User: The target is a bacterial thioesterase domain-containing protein.

Target sequence: MAVDFSAGSVKDACMDADNHTGPHRFSMPAWISCAPYEQLLGMEILSAEAGEAILQMPFLKILAQGAGLMHGGALVSLADTAVVMAIKSVVTPGTHFATIAMENRFLRPVKKGIVQARAHVSERKDTILKGQCEIQDEAGRTVMTFASVFKIAKDAVVRDVRFGDAPTQNEAHRQG

Starting minibinder: GIEAVAFKVFQLQQGLLTPDQIRERFDEIAAIFRDLDPDDSVVRTYRRMYERLRRRFNAGLPLDTNAKP

Predicted structure:
Amino acid sequence: MAVDFSAGSVKDACMDADNHTGPHRFSMPAWISCAPYEQLLGMEILSAEAGEAILQMPFLKILAQGAGLMHGGALVSLADTAVVMAIKSVVTPGTHFATIAMENRFLRPVKKGIVQARAHVSERKDTILKGQCEIQDEAGRTVMTFASVFKIAKDAVVRDVRFGDAPTQNEAHRQG
Amino acid sequence: GIEAVAFKVFQLQQGLLTPDQIRERFDEIAAIFRDLDPDDSVVRTYRRMYERLRRRFNAGLPLDTNAKP
Repeated sequence: MAVDFSAGSVKDACMDADNHTGPHRFSMPAWISCAPYEQLLGMEILSAEAGEAILQMPFLKILAQGAGLMHGGALVSLADTAVVMAIKSVVTPGTHFATIAMENRFLRPVKKGIVQARAHVSERKDTILKGQCEIQDEAGRTVMTFASVFKIAKDAVVRDVRFGDAPTQNEAHRQG
Repeated sequence: GIEAVAFKVFQLQQGLLTPDQIRERFDEIAAIFRDLDPDDSVVRTYRRMYERLRRRFNAGLPLDTNAKP
């Protein structure tokens, strides 16, 4: 196929849009939905509302690490995605936010079946949001714990919801 | 087996297939499911995804969505 040299800068930019290593352009069908990476891993959003999200991911063979267990990176991807969906459930659609830190602890291997991630927004302070997630296997055992920190736009609106396992500052008067 | 279903579901979700190609993928997935354990948790997950995509296609809706309300 011949390259079209008849157009100036606009057509040349469009020809560069076929770059196989990026940048990639695509649109998401909804604010809370799976991106191509999450679709490839088989993630499913079971719920995402009120600062909480539940996702699941089947152990497809392509997620296996070299000893045949679910890859730790796949588990991290699931937990990160789950916290992001929880955050998306409490910010205005289109709000820009970025992950600045994440940490996790691997507790048990995953050998088969489906894992489920349960995430929630645990704290908001100024432009910082924090989230937590636990991933469980089909037996209900926790296989990984996860926490992450995000920065949001200064004027972002976050809906008033209860956060995590700890009392919020608005509930401090009930505990002494 | 189920890996082939997962790949075909992924292809359907990319929004790049013609209607004839979509119908072909549906037929291929259905054939594979006949040989899979319907009670297996992974198989049930992909059957649910497949059925959602079929309903959307029959309703004339795009297949490249996993949106939550």

Advisor: Every structure and binding effect described here is a computational prediction, not a measurement.

User: What does N66->D do in the binder's C-terminal loop?

Advisor: N66 rests against target C34. Predicted binding is essentially unchanged, so the starting design remains the baseline. The aspartate finds no lasting partner, which suggests that the original contact adds little.

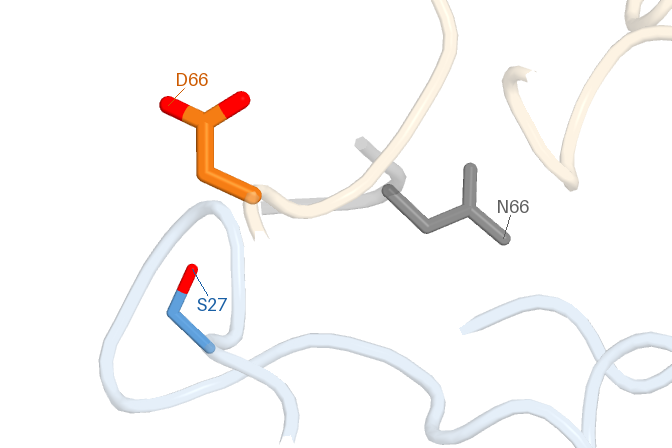
N66->D near target S27, with the old side chain overlaid in gray, the new one in orange and the target in blue. Here and below, any dashes link polar atoms that lie close in one sampled model; only those that persist from model to model count as bonds in the text.

User: And T65->L, next door?

Advisor: T65 touches target P29. The mutant is predicted to bind more tightly and becomes the baseline. The leucine has no consistent target contact, but binder N66 gains one with target S33, so the benefit may come from how the loop settles.

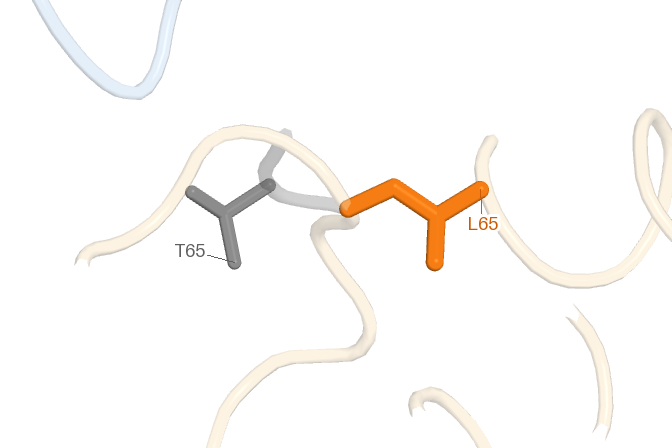
T65->L, with no target residue close enough to draw.

User: What about S41->R in helix 3?

Advisor: S41 hydrogen-bonds to target E138. The mutation is predicted to diminish binding sharply, and no reliable bound arrangement emerges. Arginine could in principle pair with glutamate, but it may be too long for the space that serine occupies.

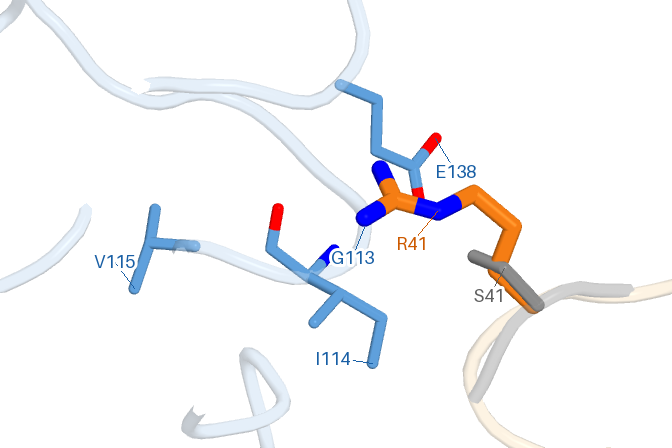
S41->R overlaid on the baseline complex, near target G113, I114, V115 and E138.

User: Suppose Q13->H and M49->Y come together?

Advisor: Q13 in helix 1 lies against target Q39, and M49 in helix 3 against target E44. This is a far poorer predicted binder, and its placement is uncertain. Rigid rings may fit less well than the flexible chains they replace, though either mutation could be responsible.

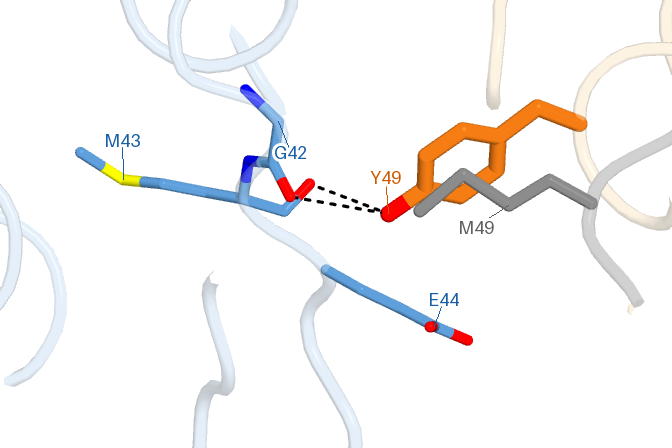
M49->Y beside target G42, M43 and E44.

User: How does S41->Y fare with N66->W?

Advisor: Binder S41 bonds to target E138, while binder N66 touches target S33. The pair underperforms badly in silico, leaving no trustworthy contacts to inspect. Crowding at position 41 would agree with the arginine result, but the bulky tryptophan may also contribute.

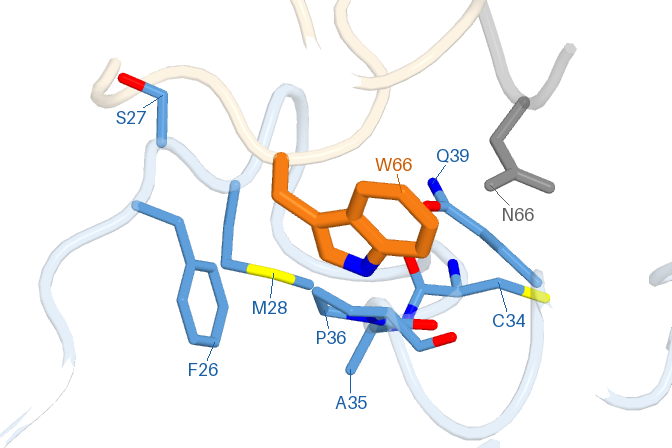
N66->W overlaid on the baseline complex, near target residues including M28, C34 and P36.

User: What happens with F10->D and V42->M?

Advisor: F10 in helix 1 sits against target P36, Q39 and L40, and V42 in helix 3 meets target P58 and G113. The mutant is predicted to bind much more weakly and has no well-defined position on the target. Aspartate puts a charge on a largely nonpolar patch, and methionine may overfill the valine's site; the two effects cannot be separated.

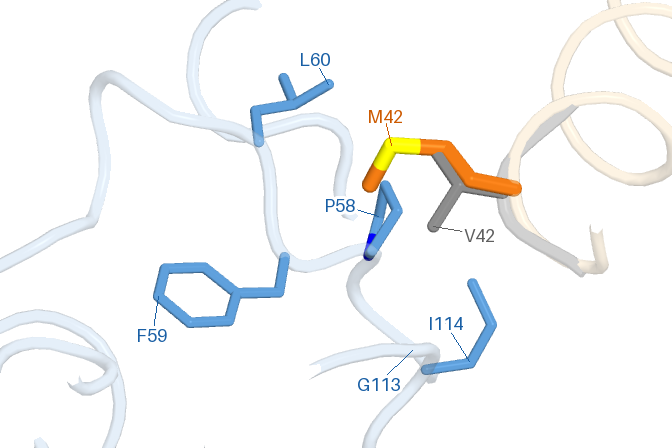
V42->M overlaid on the baseline complex, near target P58, L60, G113 and I114.

User: And E3->W with F7->L, both in helix 1?

Advisor: E3 lies along target K61, whereas F7 has no regular target partner. Predicted binding is far weaker, and the complex is poorly defined. Tryptophan removes a negative charge beside a lysine, a plausible cost, although replacing F7 could also disturb the binder's own packing.

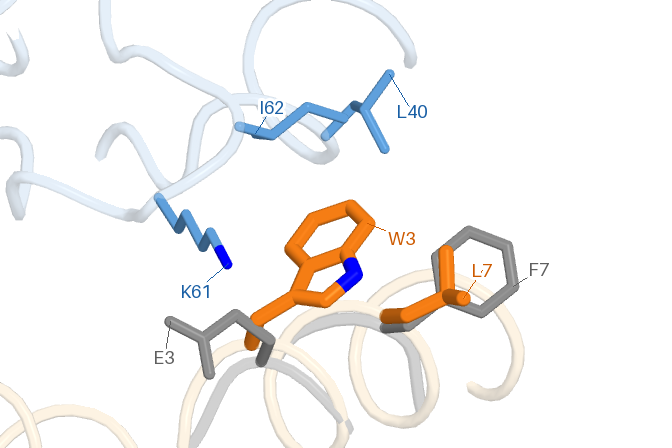
E3->W and F7->L with target L40, K61 and I62.

User: What does A6->L do on its own?

Advisor: A6, in helix 1, touches target L60. This mutant underperforms severely in silico and cannot be placed with confidence. Both side chains are nonpolar, so size is the likely problem: a methyl group lets the helix approach closely, while leucine may hold it away.

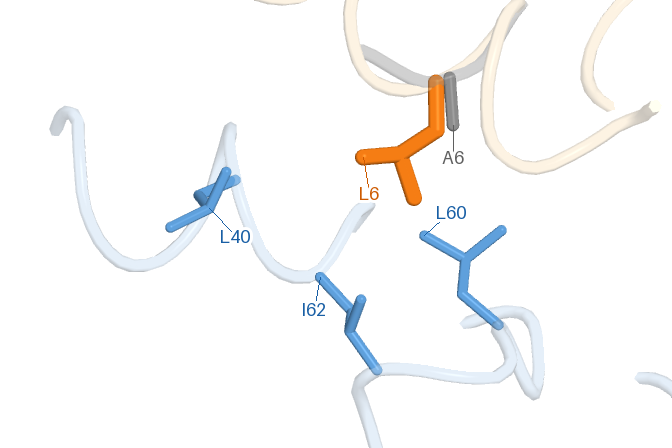
A6->L overlaid on the baseline complex, near target L40, L60 and I62.

User: How about F7->N with Q13->Y?

Advisor: Of these helix 1 residues, only Q13 keeps up a target contact, with Q39. The result is a much poorer predicted binder with no dependable binding geometry. Both positions also change in earlier unfavorable pairs, but neither changes alone, so the cause stays open.

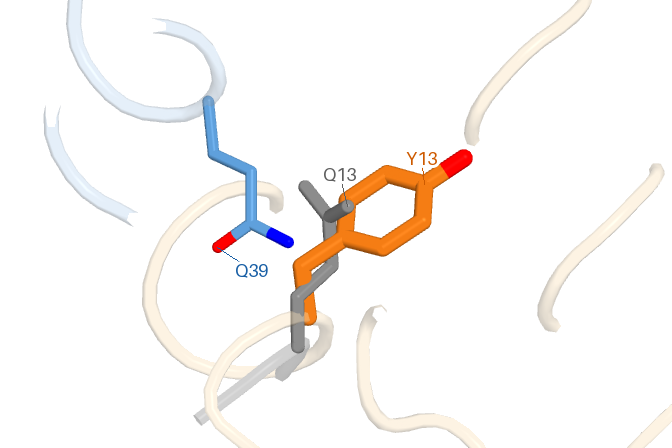
Q13->Y overlaid on the baseline complex, beside target Q39.

User: What follows from Q14->L and M49->K?

Advisor: Q14 in helix 1 hydrogen-bonds to target Q39, and binder M49 touches target E44. Together the mutations are predicted to diminish binding greatly, and the new contacts are unresolved. Leucine's side chain cannot replace glutamine's hydrogen bond, which is one possible explanation.

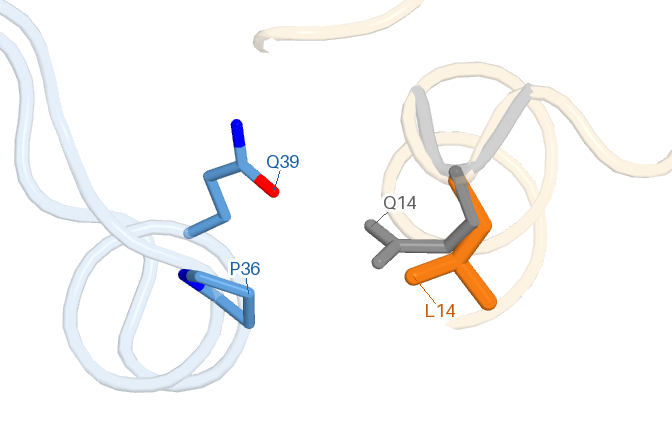
Q14->L overlaid on the baseline complex, near target P36 and Q39.

User: And M49->K paired with E3->D?

Advisor: In the baseline, which still carries only T65->L, M49 meets target E44 and E3 meets target K61. This mutant outperforms it in silico, and both mutations carry forward. Each new residue keeps the old contact and adds a hydrogen bond to the target backbone, D3 to K61 and K49 to G42.

The shorter aspartate may position its carboxylate better, and lysine complements the negative charge of target E44, but neither earns sole credit. The result also points toward Q14->L as the likelier liability in the previous pair.

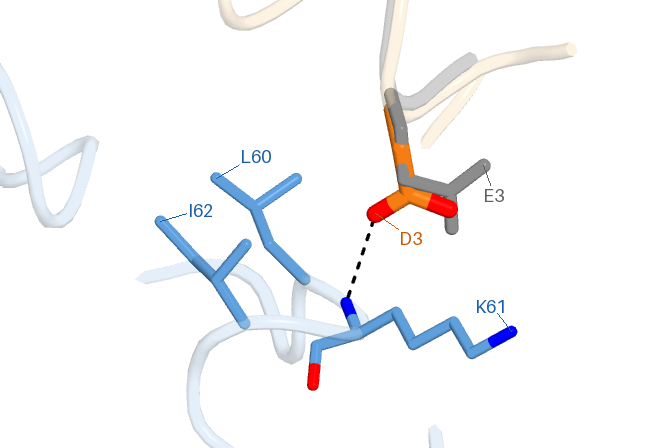
E3->D beside target L60, K61 and I62.

User: What about S41->W with K49->L?

Advisor: Binder S41 bonds to target E138, and binder K49 engages target G42 and E44. The mutant is predicted to bind far more weakly, with no clear docking arrangement. Leucine gives up lysine's charge and hydrogen bonding, and tryptophan again brings bulk to position 41, so either could hurt.

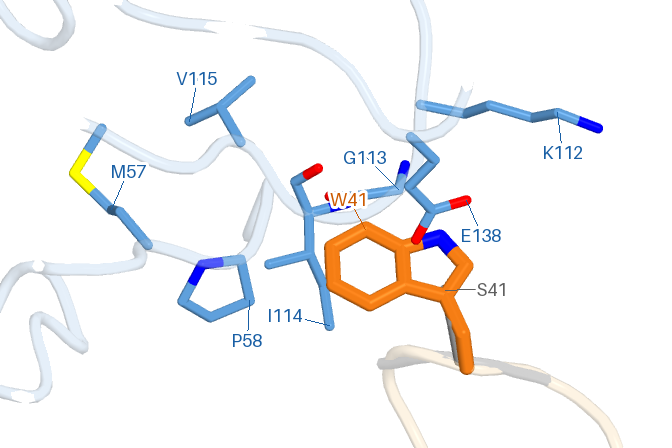
S41->W overlaid on the baseline complex, near target residues including P58, G113 and E138.

User: How does K68->I affect things?

Advisor: In the current baseline, this loop lysine makes no persistent contact with the target. The mutant performs about equally in silico, so K68 stays. Isoleucine does reach target S47, but that contact apparently adds little.

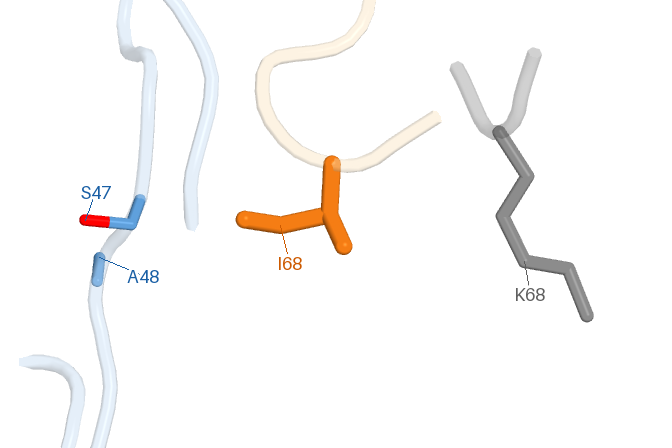
K68->I near target S47 and A48, with the old side chain overlaid.

User: What does T45->Y do in helix 3?

Advisor: T45 only grazes target Q56 and I114. The mutation is predicted to boost binding and joins the baseline. The tyrosine lies against target P58 and I114 and hydrogen-bonds to the backbone of target G42, probably filling space that threonine cannot reach.

Binder K49 loses its own bond to G42. Meanwhile, binder V42 gains contact with target I114, and binder D3 adds contact with target L60 and a hydrogen bond to the backbone of target I62.

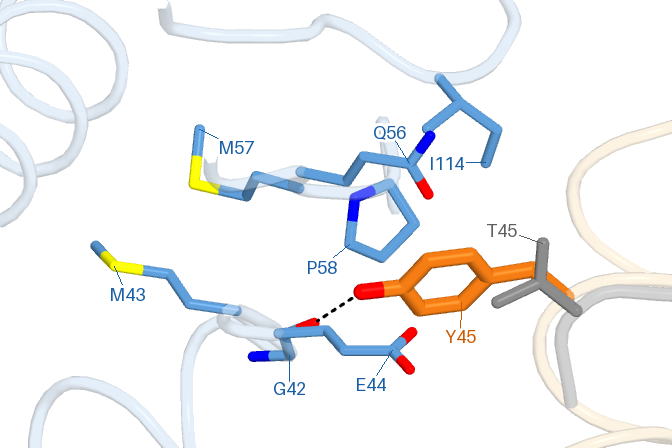
T45->Y among target residues including G42, Q56, P58 and I114.

User: And Y45->H at that same position?

Advisor: Y45 spans target G42, P58 and I114. Histidine makes a far poorer predicted binder, so tyrosine stays. Yet H45 keeps those contacts and adds a hydrogen bond to target Q56, while binder K49 gains one to the backbone of target M43.

The losses lie elsewhere: the salt bridge from binder K49 to target E44 disappears, as do the contacts of binder F10 with target P36 and binder N66 with target P29. The local contacts do not explain the drop, but the smaller ring may shift how the whole binder sits.

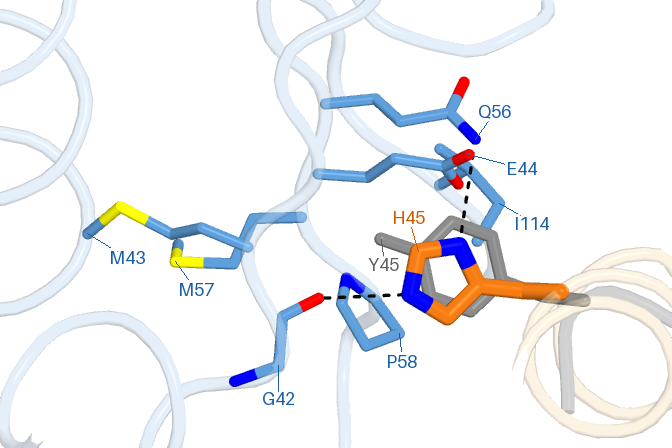
Y45->H among target residues including G42, E44, Q56, P58 and I114.

User: What happens with D3->Y in helix 1?

Advisor: D3 touches target L60 and K61 and hydrogen-bonds to the backbone of target K61 and I62. The mutant underperforms heavily in silico and is not kept. Tyrosine retains only the contact with K61, suggesting that a ring cannot stand in for a compact carboxylate that accepts backbone hydrogen bonds. Binder Y45 gains contact with target Q56, but binder V42 and N66 lose target I114 and P29, respectively.

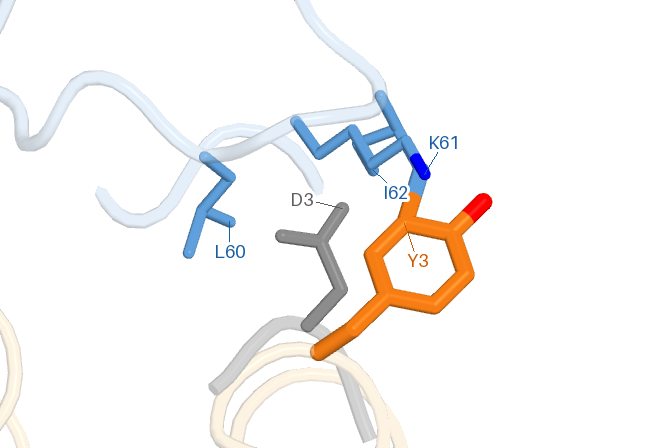
D3->Y beside target L60, K61 and I62.

User: Which design is best overall?

Advisor: The one carrying E3->D, T45->Y, M49->K and T65->L. It is predicted to bind far more tightly than the starting design, and its interface is modelled with confidence.

Final sequence: GIDAVAFKVFQLQQGLLTPDQIRERFDEIAAIFRDLDPDDSVVRYYRRKYERLRRRFNAGLPLDLNAKP

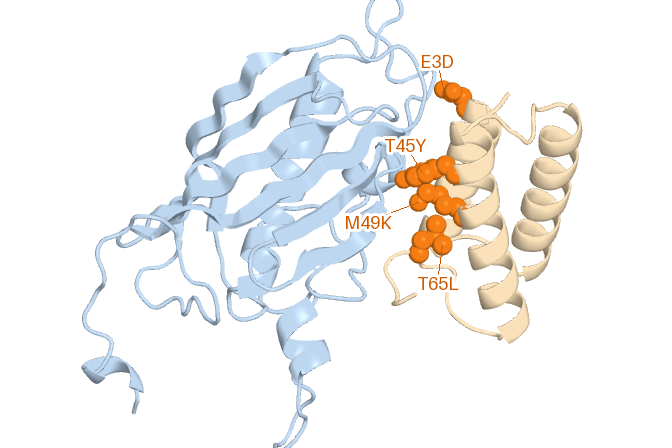
The final complex, with the target in pale blue, the binder in pale orange and the side chains that differ from the start as orange spheres.

User: What does this target want from a binder?

Advisor: The predictions favor a close-fitting nonpolar center with well-placed polar groups around it. In helix 1, that means a short acidic D3 for the target backbone at K61 and I62, and a small A6 against target L60. The best design also keeps aromatic F10 on target P36, Q39 and L40, and polar Q13 and Q14 at target Q39, though these three are tested only in paired mutations.

In helix 3, they favor a small hydrogen-bonding S41 at target E138, and Y45 to cover target P58 and I114 while reaching the backbone of target G42. Binder V42 and the untested Y46 add packing around target P58, and positively charged K49 pairs with target E44. In the loop, L65 seems to help indirectly, while binder D64 meets target P29 and binder N66 engages target P29, S33 and C34.

The predictions argue against bulk at binder positions 6 and 41, aromatic rings at 3 and histidine at 45, and more tentatively against a charge at 10 or losing the hydrogen bond at 14.